Student: The target is a DUF4296 domain-containing protein from Rubricoccus marinus.

Its sequence is: MKTPLALSTMLLLAACGESPEASGEEGAVPTDTTLAIILADLHLADARAETTGEPLDSLRALAFAHHGTDSVAVERRLREHSEQPEDVSALFGAVQDILRRPTTQTP

The starting nanobody, numbered sequentially like the target, is: QVQLQESGGGLVEAGGSLRLSCLGSGLLLLLLDMGWFRQAPGKEREFVASISPFTGDTNYADSVKGRFTISRDNAKNTVYLQMSSLKPEDTAVYYCAGQRFSGRRVWGQGTQVTVSS

Backbone model:
């Protein structure tokens, strides 16, 4: 009749709005991985233009179209991150990881 | 306001060295293809050096290869041009530029470099 284990603590689940274990660690803003992928693809487009002589604007346009975005939207999203230095550092590192430069510090 | 501010220009003897700096404000240079250009009196502005975002790959005009080094300090939002073995033909106004994603460049005001023979 009563399920005292689950029912008595049911109110604890309803109060999960301020879980203590989420406060410190969860305060870090998640890395904008989607933007990091876009930035990495734009970088690769630039590298291809340099290597092949293909028009840079054409290769960038293909990258923007692939991601359903444009230069205005990308720059606006970057400006939003630039208000938080930790966001910029995380984004920069994510782009480097995608480009496979895990140890970029060349002595 | 989005601005680039060059500094470090001046008068230097041939064979000497000089370090130019480009400070960004309202603009994160680490995210952009950054470059140095120069314009001598009566000549067209010409490419000197560039540094790519993220990977830090560099490119140089043939006339400065082995003498000039472009670098970036992301913590200071600053790009540098280290110039060595300077020649009188390096005399020019040096400009910092950033390639925005739109394809438009943002330019600094320029800094005068004069190399005396």
């Amino acid at each position: 009749m009563k399920t005292p284990l689950a029912l008595s603590t049911m109110l604890l689940l309803a109060a999960c709005g301020e879980s203590p274990e989420a406060s410190g660690e969860e305060g870090a803003v998640p890395t904008d991985t989607t933007l990091a992928i876009i930035l990495a693809d734009l970088h690769l487009a630039d590298a291809r233009a340099e290597t092949t002589g293909e028009p840079l604007d054409s290769l960038r346009a293909l990258a923007f179209a692939h991601h359903g975005t444009d230069s205005v939207a990308v720059e606006r999203r970057l400006r939003e991150h630039s208000e938080q230095p930790e966001d910029v550092s995380a984004l920069f590192g994510a782009v480097q990881d995608i480009l496979r430069r895990p140890t970029t510090q060349t002595p | 306001q989005v601005q680039l501010q060059e500094s470090g220009g001046g008068l230097v003897e041939a064979g000497g060295s000089l370090r130019l700096s480009c400070l960004g404000s309202g603009l994160l240079l680490l995210l952009l293809d950054m470059g140095w250009f120069r314009q001598a009196p009566g000549k067209e502005r010409e490419f000197v050096a560039s540094i790519s975002p993220f990977t830090g790959d560099t490119n140089y005009a043939d006339s400065v290869k082995g003498r000039f080094t472009i670098s970036r300090d992301n913590a200071k939002n600053t790009v540098y041009l280290q110039m060595s073995s300077l020649k009188p033909e390096d005399t020019a106004v040096y400009y910092c530029a950033g390639q925005r994603f739109s394809g438009r460049r943002v330019w600094g005001q320029g800094t005068q470099v004069t190399v005396s023979s």

Every structure and binding outcome here is predicted, and nothing is measured.

The first variant is S52H/P53H/G56W. Binder S52 and P53 graze target H43, while G56 has no steady partner. Would it be a stronger or a weaker candidate for binding?

Tutor: Much weaker, the prediction suggests. It has no reliable placement on the target. Three larger side chains may crowd the binder's CDR2 loop, but their effects can't be separated.

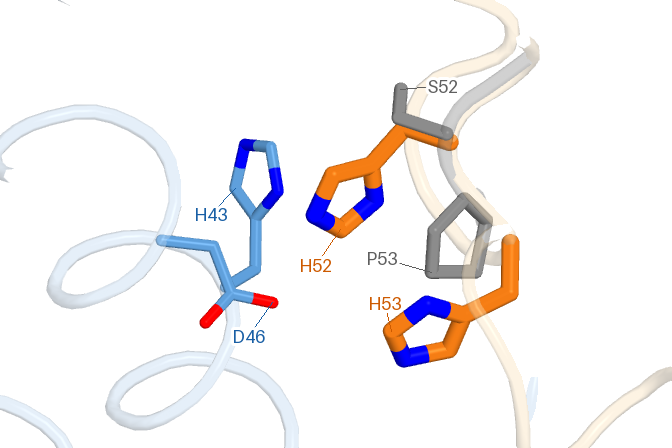
Binder edits P53H and S52H, with old side chains gray, new ones orange, and target H43 and D46 blue. In every panel, a dashed line is a polar contact in that particular model; the text goes by what most predictions agree on, which may be fewer bonds.

Student: Binder N59 hydrogen-bonds to target E50, and binder F101 nestles among target L39, L42, S71, V74, E75 and L78. G56I/N59D/F101L: keep or toss, binding-wise?

Tutor: Toss; predicted binding worsens sharply, with no dependable pose. Aspartate could repel target E50, and leucine may fit the mostly hydrophobic pocket less well.

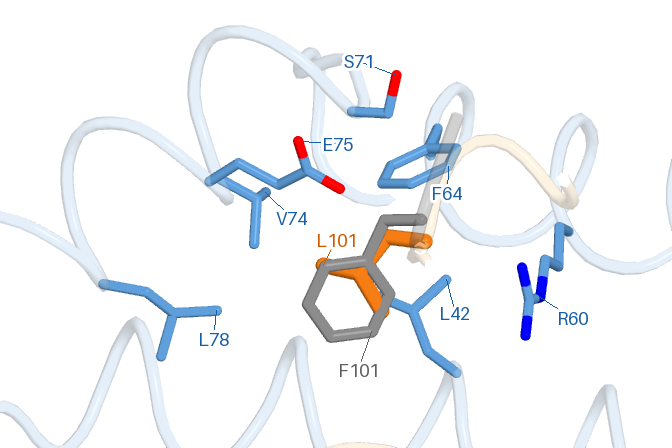
Binder F101L among target L42, F64, V74, E75 and L78.

Student: Binder G26 brushes target R79, L31 rests on target L78, and R100 forms a salt bridge with target E75. Tell me if G26L/L31W/R100N compromises binding.

Tutor: Yes, modelled binding is badly compromised, and the placement is uncertain. Tryptophan may be too bulky at 31, though the other edits could contribute.

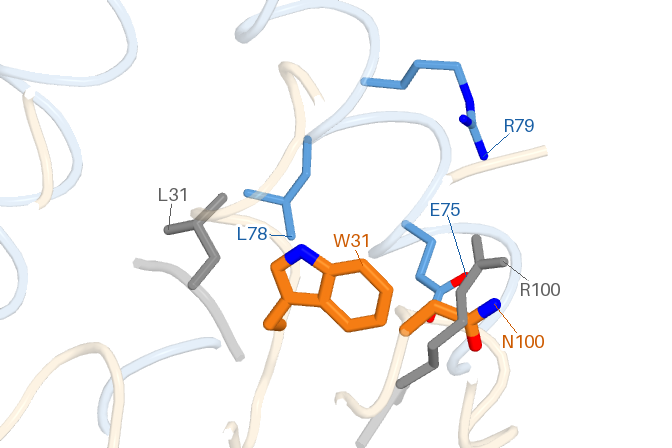
Binder R100N and L31W, overlaid on the earlier pose, near target E75, L78 and R79.

Student: Back to the binder pair that grazes target H43. With S52L/P53V, would binding get stronger?

Tutor: No, it is expected to weaken greatly. No clear pose emerges, and those light contacts hardly explain it. Perhaps proline helps shape the loop.

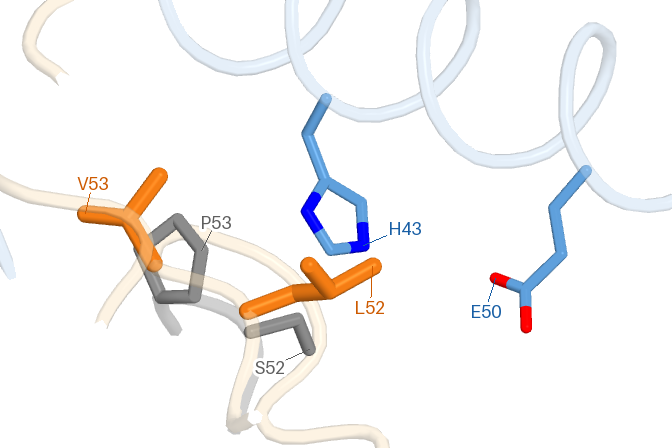
Binder P53V and S52L, overlaid on the earlier pose, near target H43 and E50.

Student: Binder L30 lies against target V88 and F92, G56 is free, and R100 pairs with target E75. True or false: L30N/G56K/R100L binds less tightly than the best design so far.

Tutor: True, far less tightly by prediction, without a settled pose. One possible cause is that polar asparagine suits that greasy patch poorly.

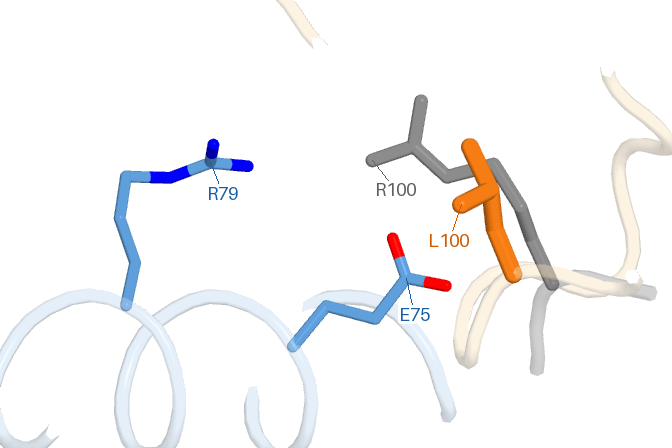
Binder R100L, overlaid on the earlier pose, near target E75 and R79.

Student: Binder L28 touches target S82 and V88. Is L28T/L30I/R100G, which also changes L30 and R100 again, a poorer binder than the best design so far?

Tutor: Yes, it is predicted to be poorer. Its contacts are unresolved. Threonine offers less hydrophobic surface, and glycine may loosen the CDR3 loop.

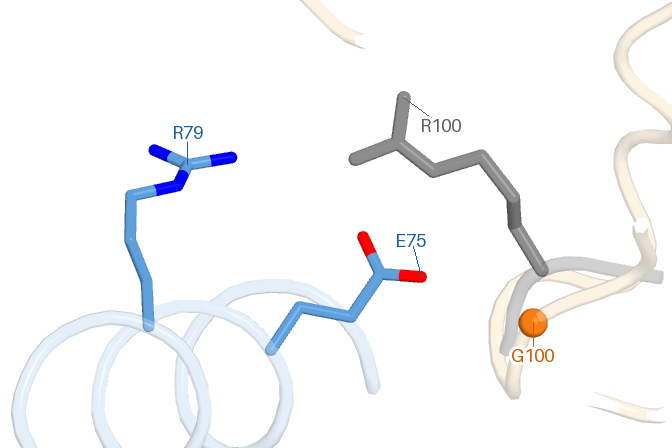
Binder R100G beside target E75 and R79.

Student: Binder L31 meets target L78, and Q99 just reaches target R60. Would L31I/Q99E be a stronger or a weaker candidate?

Tutor: Weaker, it seems from the model. An acid near target R60 sounds attractive, but there is no trustworthy pose to show a pairing or explain the loss.

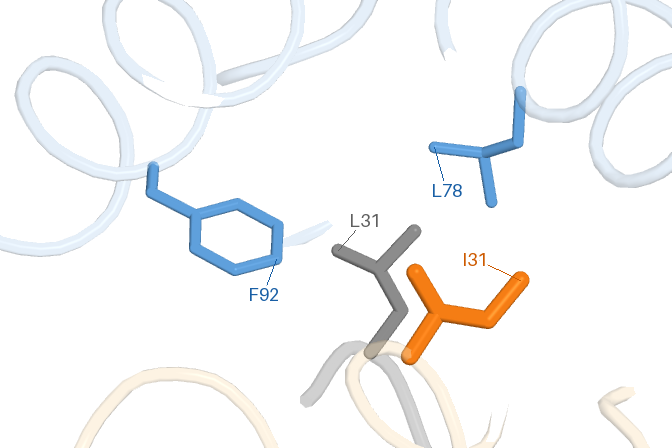
Binder L31I beside target L78 and F92.

Student: Binder T55 leans on target H43, and Q99 skims target R60. T55I/Q99D: keep or toss?

Tutor: Toss; computed binding worsens, and the pose is unclear. Both variants with an acid at 99 fall behind, though losing threonine's hydroxyl could also matter here.

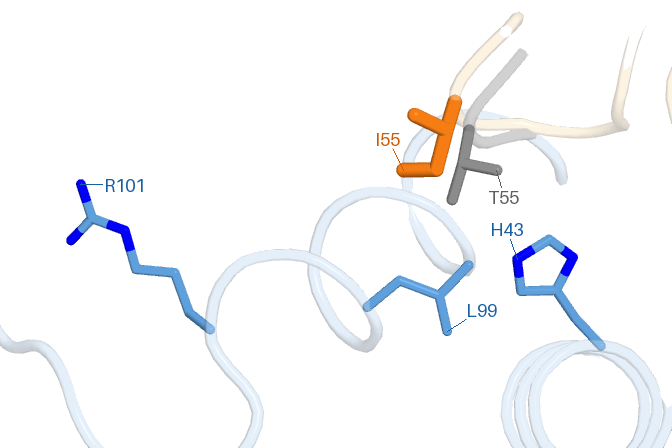
Binder T55I near the target's H43, L99 and R101.

Student: Binder G26 and S52 lightly touch target R79 and H43 respectively, while binder F101 fills its pocket. Does G26L/S52T/F101L compromise binding?

Tutor: Yes, severely in the prediction, which finds no convincing placement. G26L and F101L each recur in a losing variant, but neither is tested alone.

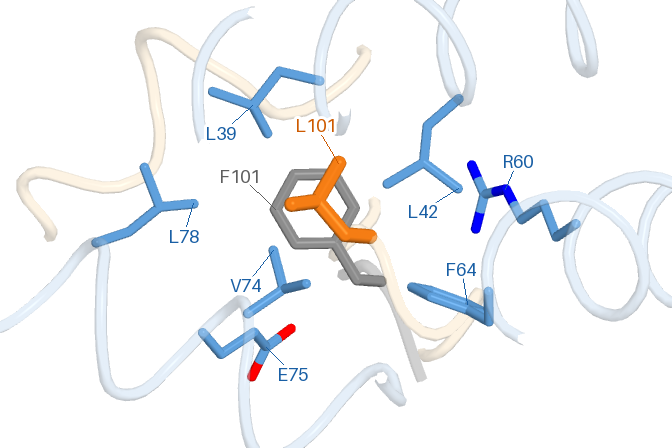
Binder F101L, overlaid on the earlier pose, among target L39, L42, V74 and L78.

Student: L28S/R100S/F101K replaces the binder residues touching target V88, E75 and the pocket around L42. Would binding get stronger?

Tutor: No, predicted binding falls steeply, leaving no credible pose. Burying lysine's charge among hydrophobic residues is probably costly. The starting design remains the best design so far.

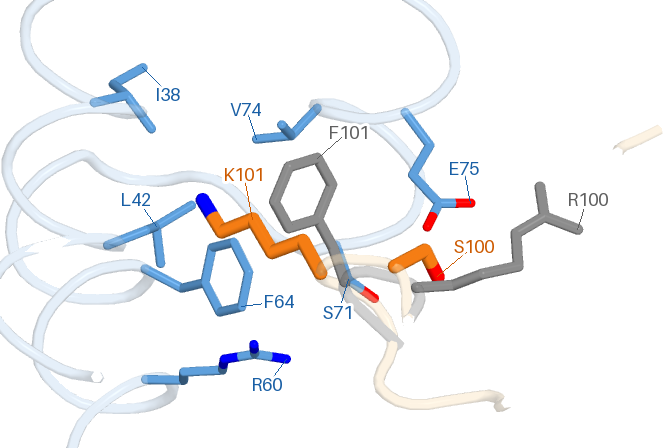
Binder F101K and R100S, overlaid on the earlier pose, near target L42, F64, V74 and E75.

Student: Binder L27 has no steady contact, and S52 only grazes target H43. True or false: L27P/S52R binds less tightly than the best design so far.

Tutor: False; it is predicted to bind far more tightly, so both edits carry forward. Binder P27 settles against target S82 and V88, and R52 against target H43 and D46. Binder L31 shifts from target L78 to V88 and F92, while binder L28 picks up L78. Binder R100 loses its packing against target E75 but keeps the salt bridge. Proline may brace CDR1, and arginine may suit the acidic surroundings; the credit can't be divided.

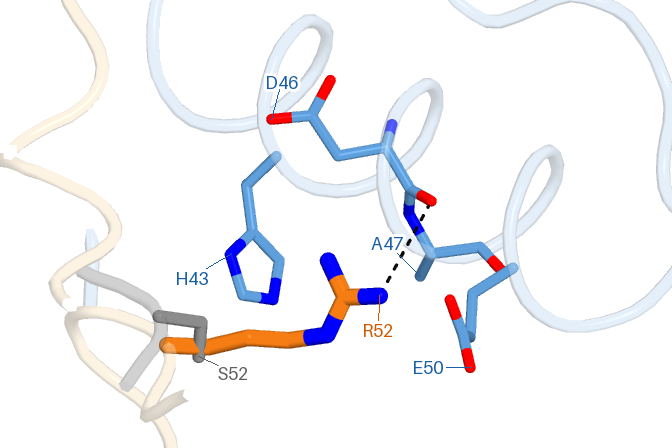
Binder S52R near target H43, D46, A47 and E50.

Student: Binder R52 now touches target H43 and D46, F54 covers target H43, F92, V95, Q96 and L99, and binder F101 occupies its pocket. Is R52S/F54K/F101H a poorer binder?

Tutor: Yes, far poorer in the model, with no reliable pose. Making both phenylalanines more polar probably undermines two hydrophobic anchors at once.

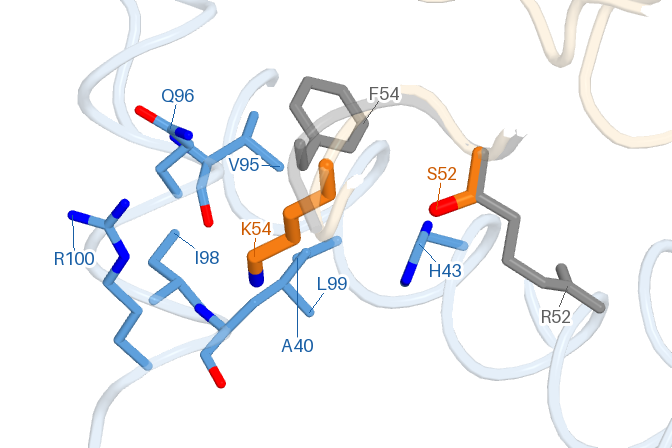
Binder F54K and R52S, overlaid on the earlier pose, near target H43, V95, Q96 and L99.

Student: Binder L30 touches target V88 and F92, R100 pairs with target E75, and F101 contacts target L39, L42, E75 and L78. Would L30I/R100E/F101I be a stronger or a weaker candidate?

Tutor: Stronger, the prediction suggests, and it becomes the best design so far. Binder I30 keeps the same partners. Binder I101 gives up target L39 but adds F64, S71 and V74, so the pocket apparently needs no aromatic ring. Binder E100 makes a backbone hydrogen bond to target R60, yet puts a like charge near target E75. The salt bridge seems dispensable here, perhaps offset by the new packing.

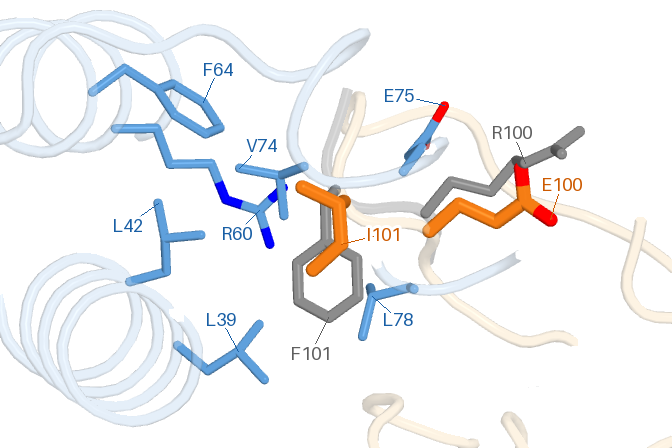
Binder F101I and R100E among target L42, R60, F64, V74, E75 and L78.

Student: Binder L31 lies on target V88 and F92, G56 is free, and S102 hydrogen-bonds to target E75. L31W/G56N/S102Y: keep or toss?

Tutor: Toss; predicted binding worsens greatly. Binder W31 reaches target L39, L78, L91 and F92, but binder P27 loses target S82, P85 and V88. Binder Y102 rests against target S71 and E75 without serine's hydrogen bonds, and N56 finds no partner. Tryptophan may lever CDR1 away, gaining contacts at its neighbour's expense.

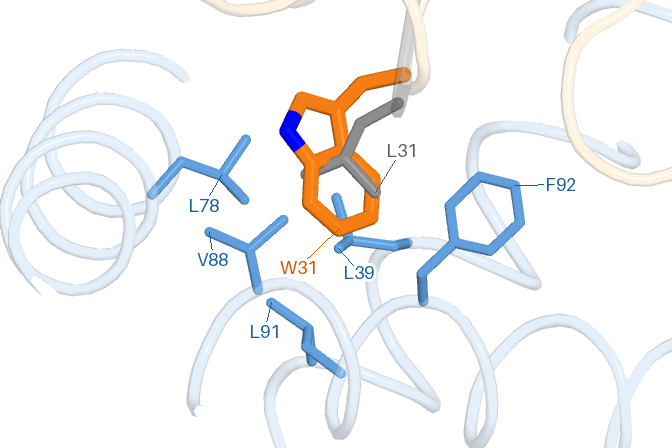
Binder L31W among target L39, L78, V88, L91 and F92.

Student: Binder R52 now contacts target H43, D46 and A47 and forms a salt bridge with E50. Binder S102 bonds to target E75, and G103 brushes target R60. Tell me if R52I/S102Q/G103Y compromises binding.

Tutor: Yes, heavily, according to the model, and no firm pose remains. Removing arginine's charge beside two target acids may hurt, as may the added bulk in CDR3.

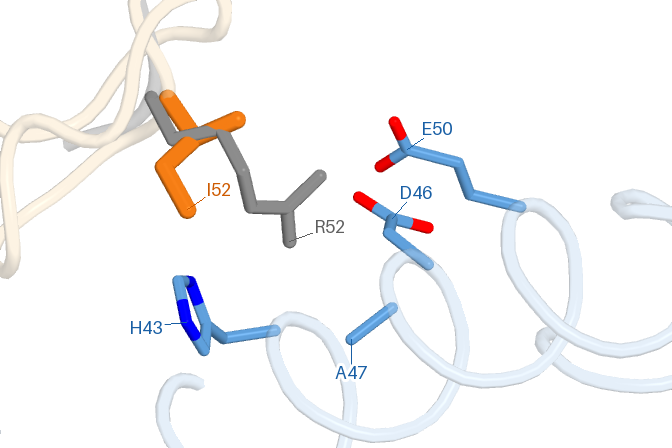
Binder R52I, overlaid on the earlier pose, near target H43, D46, A47 and E50.

Student: Binder D33 sits near the like-charged target D46, while R52 and S102 hold those same contacts. If the binder carried D33T/R52S/S102N, would binding get stronger?

Tutor: Yes, it is expected to strengthen, and all three edits carry forward. Binder T33 grazes target D46, and S52 grazes target H43. Binder N102 both touches and hydrogen-bonds to target E75. Binder T55 gains a hydrogen bond to target H43, and N59 meets target E50. Removing the repulsion at 33 may make arginine unnecessary, though no edit is isolated.

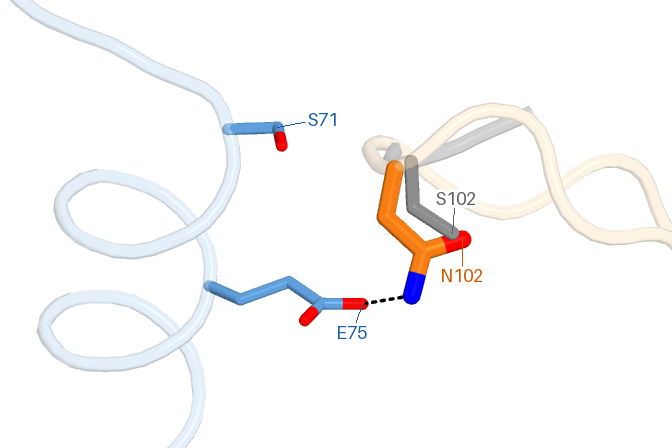
Binder S102N beside target S71 and E75.

Student: Binder P27 rests on target S82, P85 and V88, I30 on target V88 and F92, and G103 skims target R60. True or false: P27A/I30G/G103N binds less tightly than the best design so far.

Tutor: True, much less tightly by prediction. Binder N103 hydrogen-bonds to target D57 and R60, but A27 has no steady contact and G30 scarcely reaches target F92. Binder L28 loses target L78, L31 loses target V88, and T55 loses its bond to target H43. The new polar bonds apparently can't repay the lost CDR1 packing.

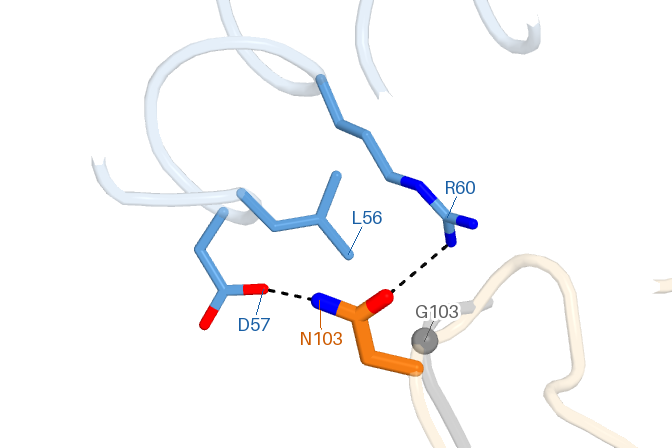
Binder G103N near target L56, D57 and R60.

Student: Binder P27 holds that same patch, T33 grazes target D46, and E100's backbone bonds to target R60. Is P27L/T33D/E100R a poorer binder than the best design so far?

Tutor: Yes, it is computed to be far poorer, with no dependable placement. Restoring these starting residues probably sacrifices proline's packing and revives the repulsion with target D46.

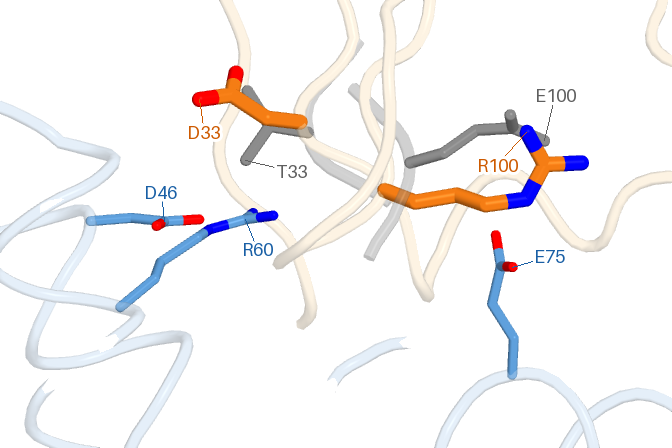
Binder E100R and T33D, overlaid on the earlier pose, near target D46, R60 and E75.

Student: Which design is best overall?

Tutor: The one carrying L27P/L30I/D33T/R100E/F101I/S102N, with position 52 back to serine. It is predicted to bind far better than the start, through a confidently modelled interface.

Its sequence is: QVQLQESGGGLVEAGGSLRLSCLGSGPLLILLTMGWFRQAPGKEREFVASISPFTGDTNYADSVKGRFTISRDNAKNTVYLQMSSLKPEDTAVYYCAGQEINGRRVWGQGTQVTVSS

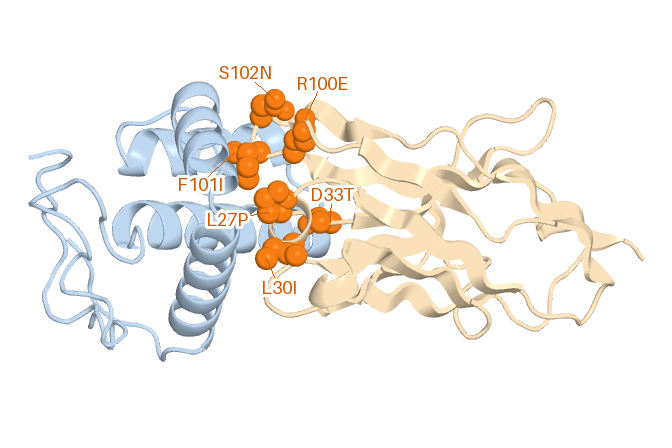
The final complex, with the target pale blue, the binder pale orange, and side chains that differ from the start as orange spheres.

Student: What does this target want from a binder?

Tutor: The predictions favor hydrophobic side chains in three places. Binder P27, L28, I30 and L31 cover the target surface spanning L78, S82, P85, V88 and F92. Aromatic binder F54 lies against target H43, F92, V95 and L99. Branched binder I101 fills the pocket lined by target L42, F64, V74 and L78.

Around these, they favor hydrogen bonds from binder T55 to target H43, from N102 to target E75, and from the CDR3 backbone to target R60, along with a neutral residue at binder position 33.

Because the edits come in groups, the warnings are inferences. In the binder, the predictions disfavor polar or tiny replacements for the hydrophobic anchors, tryptophan at 31, replacing P53, an acid at 99, and an acid at 33 without arginine at 52 to offset it.